# Mutating an antibody Fv against a phage protein from Nitrososphaeria

An asparagine in a loop, met by the antibody's light chain, marked the binding site on this phage protein from Nitrososphaeria. Structures and binding changes alike came from computer prediction, not laboratory measurement.

Target: MVRVIVSTLSPLDDNRWSYHVEVTESDGSGSQTRHKVSMDKEYYEKISNGIIGPEDFVKKSFEFLSKREDKDSILKEFNIKQIREYFPEYETEIKKTIREA

Starting antibody: VH: QVQLQQPGTDLVKPGASVKLSCKASGYTNPYIAIHWVKQRPGQGLEWIGNIFLNEGYANQNEKFKNKATLTVDKSSSTAYMHLSSLTSEDSAVYYCAIITLRSSYWGQGTTLTVSS VL: DIVMTQSQKFMSTSVGDRVSVTCKASQNVDDDVAWYQQKPGQSPKALIYSASNRASGVPDRFTGSGSGTDFTLTISDVQSEDLTEYFCEQLYEIPYTFGGGTKLEIK

This is the structural model for those sequences.
């Protein structure tokens, strides 16, 4: 199990945001990885329908990734929509997670 | 208990602006959104938008893009809606709400009256 | 915008009856529909979320059904306190939209 902390970096523009994400192991080791992820406003709106905020969406996406791969295998820099290219179930599962609160 | 406090009434003149408040308490989830809903007398409900208390990000109904501006003060757990260029069509009850997948929590509503 | 239509503005019923309030979406909204009760002078109260799940504290006599475009709120064994107004809402896409409301009246 991991702890995911999301921090908003400066907005790139009105249509795209950048986030710093820290993933820390909960096993007492303190092992941590750091990632920079971008997200398009249009993609956030399409998937979340405004039910959760942008930072929460990024957090839930990393929680999704952490259940399926080791944190050291998560790309260090990517756009959030690329997750669906590696995990075809991502959009369905993240929508379910958002709805289940 | 989750609670939303709104002032009960506000009386303003046409052309003025007003800032409506909604103070949230008793929530534990830091990612809550405050929703704003308009209800004119004898009419249905209109969703104005929502705003996330933790980050101040707002999703808005385009119909209200030039009428309403949503903001938050995270330190006081208070959401605000600024209404500009008021006309009689803005006279309504304005609710704030927290909506979850298991229930919703609504303020008592602020009755805004715009008259000369 | 997705239009939510409640075709009957008023419905007459009696205490003890079963009544069904309908709501039709102008396009598919999956099961992203909530039902609210609103008594005069009060704020809305959620009854049903995700088309069929009762909100916490809502009596068993309230049930929701449907998916896609056609949704129904059914009240079995109607009580006098149920004679008020009901709204549907879609949460499928922004802007979220409400039905026009259905008022239940004593017959």
């Amino acid at each position: 199990m991991v702890r995911v902390i999301v921090s908003t970096l400066s907005p790139l523009d009105d249509n795209r945001w950048s986030y710093h994400v820290e993933v820390t192991e909960s096993d007492g080791s303190g092992s941590q990885t750091r990632h920079k992820v971008s997200m398009d406003k249009e993609y956030y709106e399409k998937i979340s329908n405004g039910i959760i905020g942008p930072e929460d969406f990024v957090k839930k996406s990393f929680e999704f990734l952490s259940k399926r791969e080791d944190k050291d295998s998560i790309l260090k820099e990517f756009n959030i929509k690329q997750i669906r290219e590696y995990f075809p179930e991502y959009e369905t599962e993240i929508k379910k997670t958002i709805r289940e609160a | 208990q989750v609670q939303l406090q709104q002032p009960g009434t506000d009386l303003v003149k046409p052309g003025a602006s007003v800032k409506l408040s909604c103070k949230a308490s008793g929530y534990t989830n830091p990612y809550i959104a405050i929703h704003w809903v308009k209800q004119r007398p004898g009419q249905g409900l209109e969703w104005i938008g929502n705003i996330f208390l933790n980050e101040g990000y707002a999703n808005q109904n385009e119909k209200f893009k030039n009428k309403a501006t949503l903001t938050v003060d995270k330190s006081s757990s208070t959401a605000y809606m600024h209404l500009s260029s008021l006309t009689s069509e803005d006279s309504a009850v304005y609710y704030c709400a927290i909506i979850t997948l298991r229930s919703s929590y609504w303020g008592q509503g602020t009755t805004l009256t715009v008259s000369s | 915008d997705i239009v939510m239509t409640q075709s009957q503005k008023f419905m007459s019923t009696s205490v003890g009856d079963r009544v069904s309030v309908t709501c039709k979406a102008s396009q598919n909204v999956d099961d992203d529909v909530a039902w609210y009760q609103q008594k005069p002078g009060q704020s809305p109260k959620a009854l049903i979320y995700s088309a069929s799940n009762r909100a916490s504290g809502v009596p068993d006599r309230f049930t929701g059904s449907g998916s896609g475009t056609d949704f129904t709120l059914t009240i079995s064994d109607v009580q006098s306190e149920d004679l008020t107004e009901y709204f549907c809402e879609q949460l499928y896409e922004i802007p979220y939209t409400f039905g026009g409301g259905t008022k239940l009246e004593i017959k």

Numbering is sequential along each chain, not by an antibody scheme. At the start, the antibody's CDR-L3 loop touched that asparagine, target Asn49. CDR-H2 followed target Gly50 through Glu55, while CDR-H3 and CDR-L1 reached target Arg99 on a helix. Each trial mutated the best design so far, called the reference.

## Trial 1: heavy-chain asparagine 59 to arginine; light-chain leucine 91 to phenylalanine

In silico, affinity declined sharply relative to the reference. Heavy-chain Asn59 had only grazed target Tyr44 and Gly50, and light-chain Leu91 target Asn49, Ile51 and Arg99. The variant could not be placed reliably, perhaps because larger side chains crowded the loop.

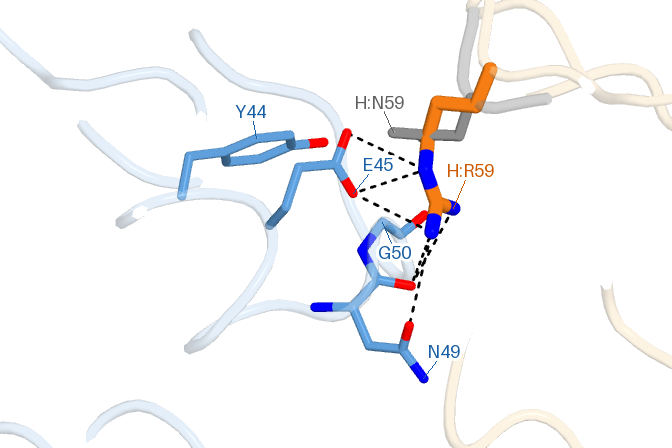
Heavy-chain asparagine 59 (gray) to arginine (orange), with target Tyr44 and Gly50 in blue. Here and below, any dashes link polar atoms that lie close in one sampled model; some don't hold up in repeat predictions, and the text doesn't count them.

## Trial 2: heavy-chain tyrosine 57 to phenylalanine; light-chain alanine 55 to histidine, isoleucine 94 to leucine

This variant likely ranked above the reference as a binder, and all three mutations were kept. Heavy-chain Phe57 still lay against target Trp17, Tyr44 and Pro54, so that packing needed no hydroxyl. Light-chain Leu94 reached beyond target Asn49 to Glu45 and Gly50, suggesting a better-fitting shape, while light-chain His55 made no lasting contact. Heavy-chain Glu55 and Asn59 also gained hydrogen bonds. No single mutation could be credited.

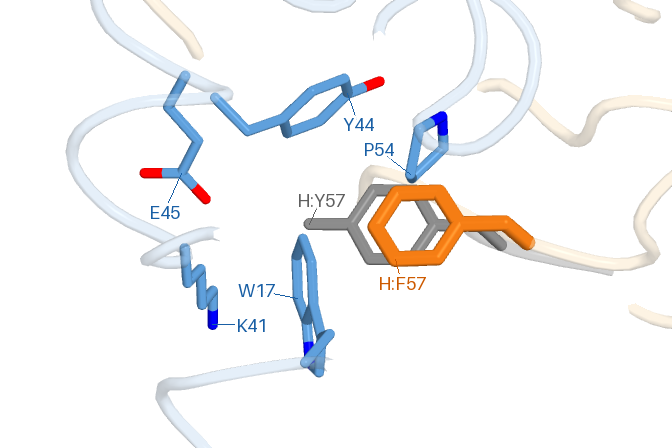
Heavy-chain tyrosine 57 to phenylalanine, with target Trp17, Tyr44 and Pro54.

## Trial 3: heavy-chain glutamate 55 to serine, phenylalanine 57 to glycine

The predicted hold was far looser than the reference's. Heavy-chain Glu55 had hydrogen-bonded to the backbone of target Glu55 and Asp56, and heavy-chain Phe57 had covered the patch around target Trp17. Shortening both probably stripped away that support, though no trustworthy complex emerged.

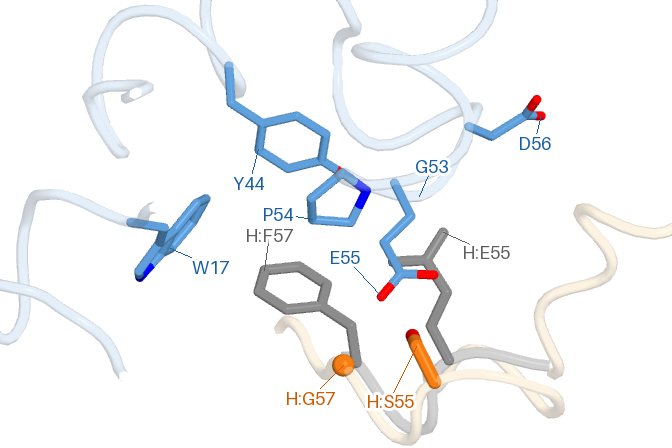
Heavy-chain glutamate 55 to serine and phenylalanine 57 to glycine, overlaid on the earlier pose near target Trp17 and Glu55.

## Trial 4: light-chain aspartate 32 to asparagine, leucine 91 to valine, leucine 94 to glutamate

This was a much weaker predicted binder than the reference. Light-chain Asp32 had formed a salt bridge with target Arg99, Leu91 had brushed target Asn49, and Leu94 had touched target Glu45. The new arrangement was uncertain, but a glutamate facing Glu45 may have been repelled.

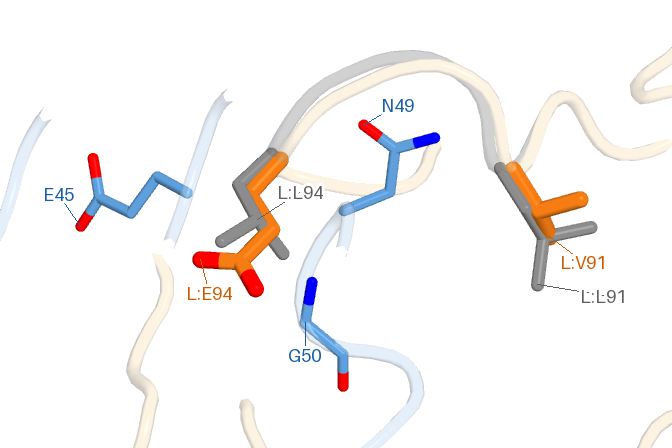
Light-chain leucine 94 to glutamate and leucine 91 to valine, overlaid on the earlier pose near target Glu45 and Asn49.

## Trial 5: heavy-chain tyrosine 31 to asparagine; light-chain leucine 94 to arginine, tyrosine 96 to phenylalanine

Computed binding strength seemed far below the reference's, and the complex was poorly defined. Heavy-chain Tyr31 had rested on target Asp56, and light-chain Leu94 on the Asn49 loop. Light-chain Tyr96 had hydrogen-bonded to that loop's backbone, which a phenylalanine side chain cannot do.

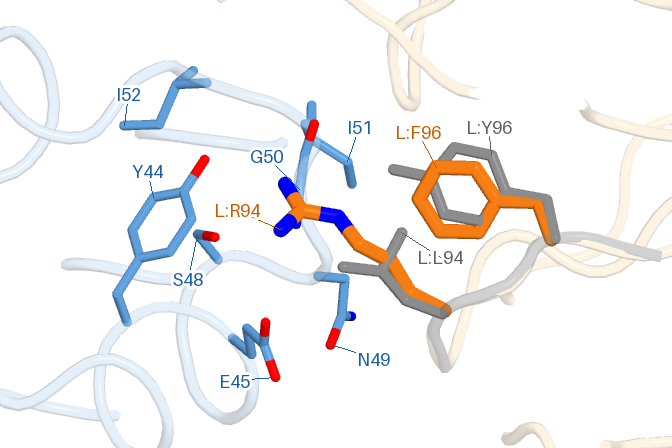
Light-chain leucine 94 to arginine and tyrosine 96 to phenylalanine, overlaid on the earlier pose near target Asn49 and Gly50.

## Trial 6: heavy-chain isoleucine 32 to phenylalanine; light-chain aspartate 32 to tyrosine

Modelled affinity improved over the reference, and both mutations were carried forward. Light-chain position 32 traded its salt bridge with target Arg99 for packing and a hydrogen bond with Asn49, a plausible fit between a polar ring and an amide. Heavy-chain position 32 stayed off the target, though it may have acted indirectly. Some CDR-H2 contacts with target Tyr44 and Gly50 disappeared.

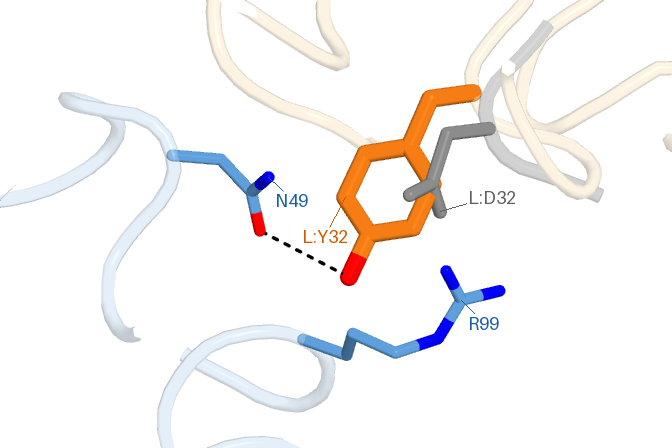
Light-chain aspartate 32 to tyrosine, with target Asn49 and Arg99.

## Trial 7: heavy-chain arginine 102 to lysine; light-chain tyrosine 92 to phenylalanine

The variant was predicted to rank alongside the reference, which was retained. Heavy-chain Lys102 only skimmed target Glu100, where arginine had packed. Light-chain position 92 kept its hydrogen bond to target Asn49, made through its own backbone and so needing no hydroxyl.

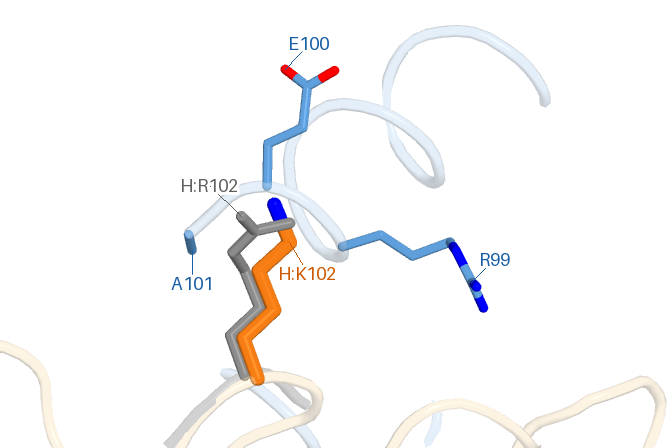
Heavy-chain arginine 102 to lysine, with target Arg99 and Glu100.

## Trial 8: heavy-chain serine 103 to arginine; light-chain tyrosine 96 to tryptophan

The modelled hold was firmer, making this the new reference. Light-chain Trp96 kept the hydrogen bond to target Asn49's backbone, lost that to Gly50, and laid its larger ring on Ile51. Heavy-chain Arg103 just reached target Ala101, whose backbone gained a bond from heavy-chain Thr100. Heavy-chain Asn50 and Asn59 regained hydrogen bonds, while light-chain Tyr32 lost its own. Either mutation may have helped.

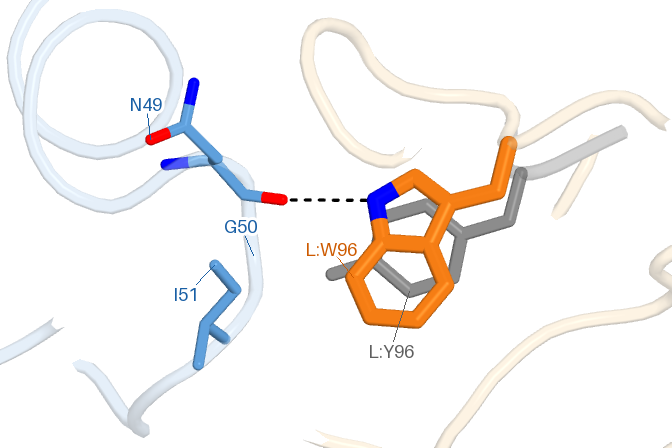
Light-chain tyrosine 96 to tryptophan, with target Asn49, Gly50 and Ile51.

## Trial 9: heavy-chain arginine 103 to glutamate; light-chain histidine 55 to tyrosine

This variant was expected to bind far more weakly than the reference. Neither new residue steadily touched the target, but heavy-chain Thr100 lost its bond to target Ala101, and heavy-chain Arg102 its packing on target Arg99. Reversing a charge near the target's acidic end may have shifted CDR-H3.

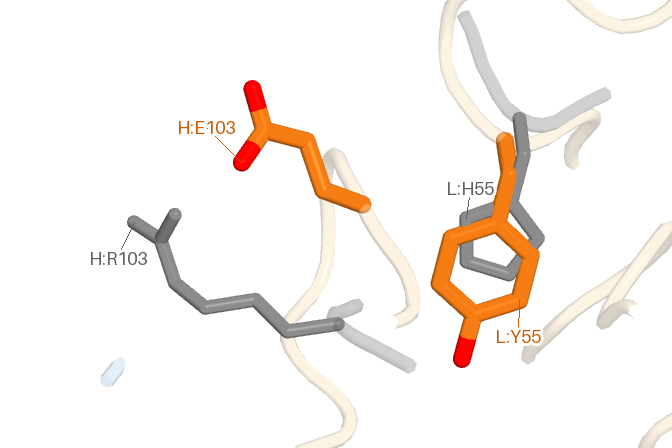
Heavy-chain arginine 103 to glutamate and light-chain histidine 55 to tyrosine, with the old binder overlaid on the new pose and no target residue nearby.

## Trial 10: heavy-chain leucine 101 to tyrosine; light-chain leucine 94 to glycine

Predicted binding strength fell far below the reference's. Heavy-chain Tyr101 kept leucine's contacts with target Ile51 and Arg99, adding Ile98 and Asn49. Light-chain Gly94 bonded to target Asn49 but gave up packing on Glu45 and Gly50. Light-chain Tyr32, Tyr92 and Trp96 lost their Asn49 interactions, suggesting that new contacts displaced better ones.

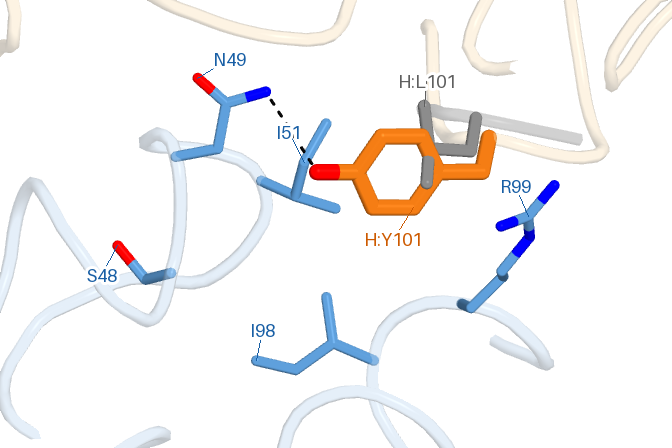
Heavy-chain leucine 101 to tyrosine, with target Asn49, Ile51 and Arg99.

## Trial 11: heavy-chain leucine 101 to glycine; light-chain aspartate 31 to tyrosine, tyrosine 32 to phenylalanine

In silico, affinity dropped steeply from the reference. Heavy-chain Gly101 scarcely reached target Ile51 and Arg99, light-chain position 31 lost its salt bridge to Arg99, and light-chain Phe32 moved from target Asn49 to Arg99. Lost hydrophobic packing and lost charge pairing could both have contributed.

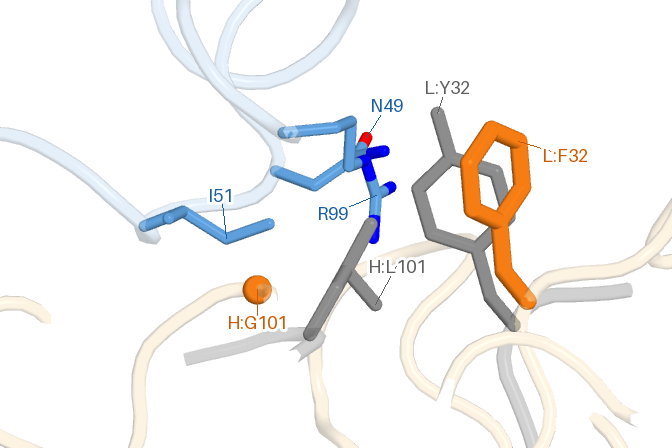
Heavy-chain leucine 101 to glycine and light-chain tyrosine 32 to phenylalanine, with target Asn49, Ile51 and Arg99.

## Trial 12: heavy-chain phenylalanine 52 to methionine, glutamate 55 to asparagine; light-chain leucine 94 to glutamine

Predictions ranked this binder far below the reference, without a dependable structure. Heavy-chain Phe52 and Glu55 had together tracked target Ile51 through Asp56, and light-chain Leu94 had covered target Glu45 and Gly50. The replacements may have matched those surfaces poorly.

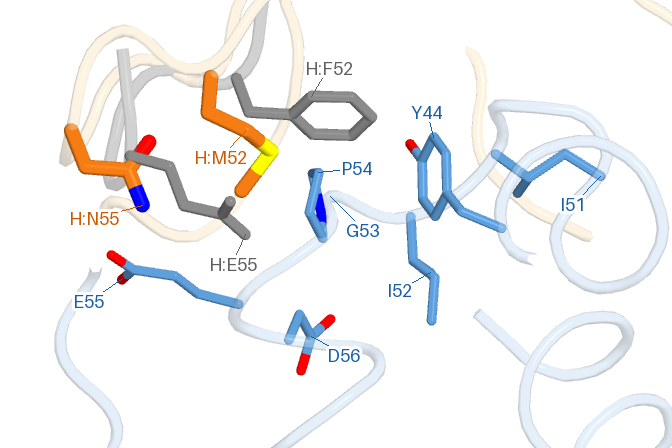
Heavy-chain phenylalanine 52 to methionine and glutamate 55 to asparagine, overlaid on the earlier pose along target Ile51 to Asp56.

## Trial 13: heavy-chain asparagine 50 to glycine, phenylalanine 57 to tyrosine; light-chain leucine 94 to arginine

Against the reference, the computed hold was much looser. Target Glu45 gained a hydrogen bond from heavy-chain Tyr57 and a salt bridge from light-chain Arg94. These apparently could not offset heavy-chain Asn50's lost bond to target Gly50, along with lost CDR-H2 bonds to target Tyr44 and Asp56.

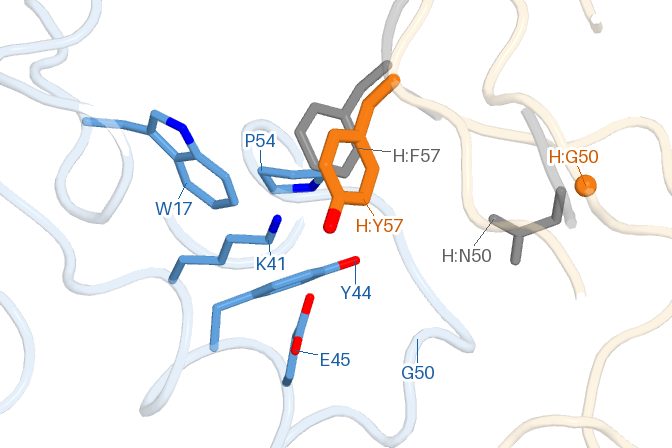
Heavy-chain phenylalanine 57 to tyrosine and asparagine 50 to glycine, with target Tyr44, Glu45 and Gly50.

## Trial 14: heavy-chain phenylalanine 57 to proline; light-chain leucine 94 to valine

This was modelled as a far weaker binder than the reference, with no convincing placement. Proline removed the aromatic ring from target Trp17 and Pro54 and may have distorted CDR-H2. Valine may have been too short to cover target Glu45 and Gly50.

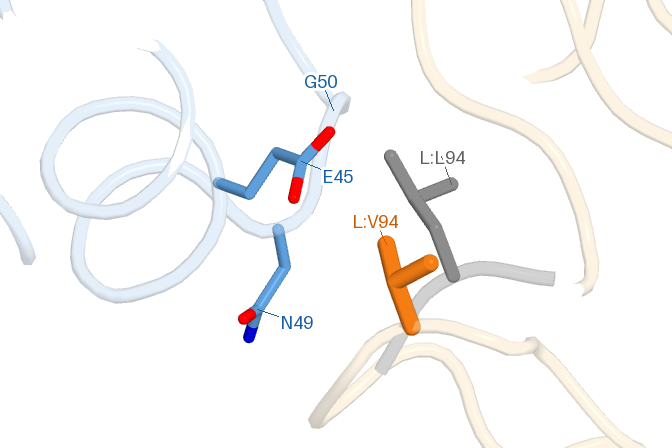
Light-chain leucine 94 to valine, with target Glu45, Asn49 and Gly50.

## Trial 15: heavy-chain phenylalanine 57 to glutamate, leucine 101 to threonine; light-chain leucine 94 to isoleucine

Expected binding strength was much lower than the reference's, and the geometry was unresolved. The polar heavy-chain replacements probably suited target Trp17, Pro54 and Ile51 poorly. Light-chain isoleucine had earlier covered less of the target than leucine.

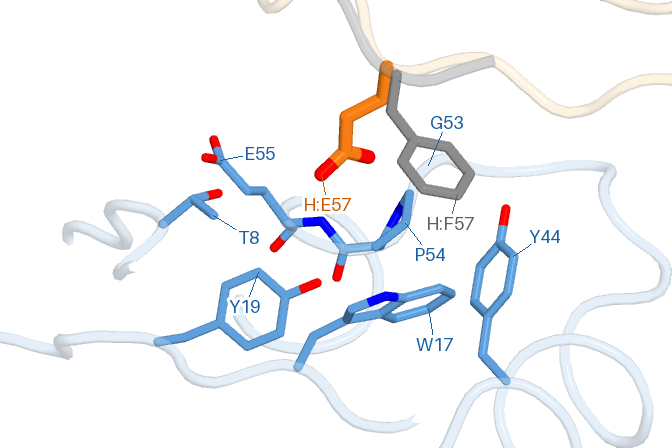
Heavy-chain phenylalanine 57 to glutamate, overlaid on the earlier pose near target Trp17, Tyr44 and Pro54.

## Trial 16: heavy-chain arginine 102 to leucine, arginine 103 to glycine; light-chain serine 50 to glutamate

Computed affinity declined greatly relative to the reference. Light-chain Glu50 turned a faint contact with target Arg99 into a salt bridge. However, heavy-chain position 102 lost its bridge to target Glu100, Gly103 missed target Ala101, and Thr100 lost its bond there. As in trial 9, removing positive charge may have unsettled CDR-H3.

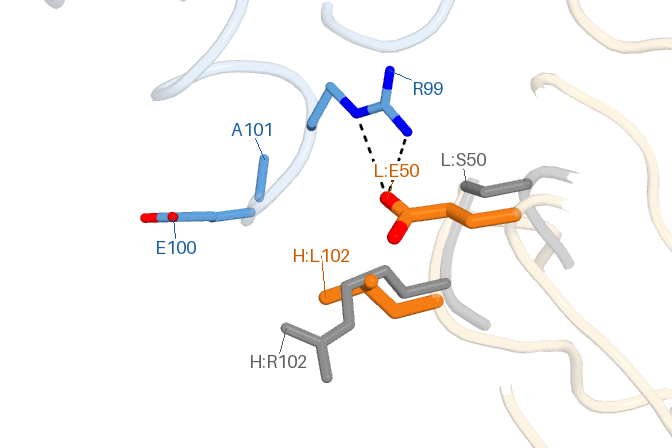
Heavy-chain arginine 102 to leucine and light-chain serine 50 to glutamate, with target Arg99 and Glu100.

## Trial 17: heavy-chain threonine 100 to leucine; light-chain serine 50 to threonine, leucine 91 to glycine

This variant's predicted binding ranked far below the reference's. Heavy-chain Leu100 lost threonine's contacts with target Ile51 and Ala101, and neighbouring Leu101 left Ile51. New hydrogen bonds from light-chain Thr50 to target Arg99 and light-chain Gly91 to target Asn49 seemingly did not compensate.

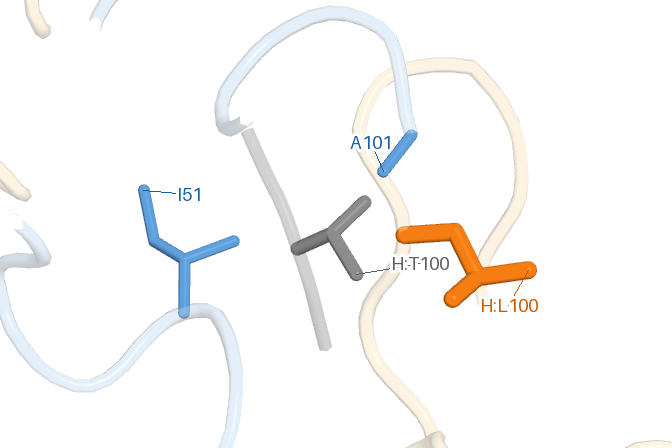
Heavy-chain threonine 100 to leucine, with target Ile51 and Ala101.

## Trial 18: heavy-chain glutamate 55 to arginine; light-chain tryptophan 96 to isoleucine

The predicted hold was far looser than the reference's, with no clear binding mode. Although heavy-chain Glu55 had sat near the like-charged target Glu55, it had bonded to backbone there, probably as an acceptor, a role arginine cannot fill. Isoleucine likewise could not replace tryptophan's bond to target Asn49.

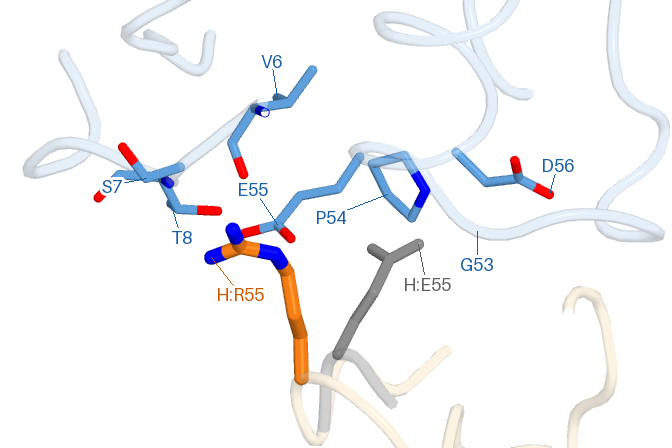
Heavy-chain glutamate 55 to arginine, overlaid on the earlier pose near target Pro54, Glu55 and Asp56.

## The resulting antibody

The best design came from trial 8 and included the mutations of trials 2 and 6. It was predicted to bind far better than the start, with a confidently modelled interface.

Final antibody: VH: QVQLQQPGTDLVKPGASVKLSCKASGYTNPYFAIHWVKQRPGQGLEWIGNIFLNEGFANQNEKFKNKATLTVDKSSSTAYMHLSSLTSEDSAVYYCAIITLRRSYWGQGTTLTVSS VL: DIVMTQSQKFMSTSVGDRVSVTCKASQNVDDYVAWYQQKPGQSPKALIYSASNRHSGVPDRFTGSGSGTDFTLTISDVQSEDLTEYFCEQLYELPWTFGGGTKLEIK

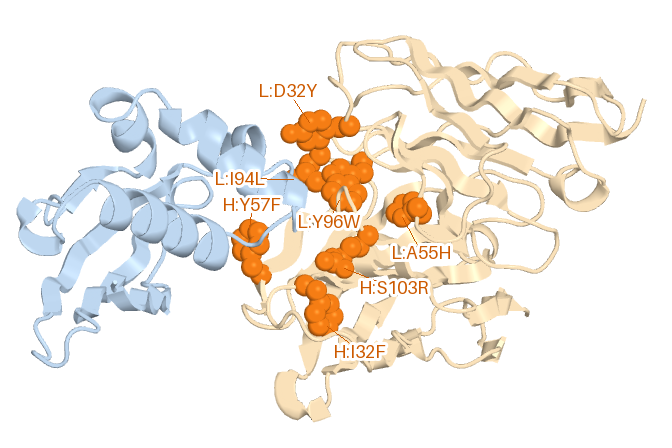
The final complex, with the target pale blue, the antibody pale orange and mutated side chains as orange spheres.

## What this target wants

Because mutations came in groups, preferences at single positions remain inferences. Around target Asn49 to Ile51, the predictions favored light-chain tyrosine at 32, leucine at 94 and an aromatic hydrogen-bond donor at 96, with a backbone bond from 92.

Along target Gly50 to Asp56, Trp17 and Tyr44, they favored heavy-chain aromatic rings at 52 and 57, plus hydrogen bonds from Asn50, Glu55 and Asn59. At target Arg99 to Ala101, they favored a small polar heavy-chain residue at 100, leucine at 101 and positive charges at 102 and 103, alongside light-chain Asp31.

They disfavored shrinking the hydrophobic contact residues or making them polar, removing positive charge from CDR-H3, and giving up hydrogen bonds to the target's backbone for new salt bridges.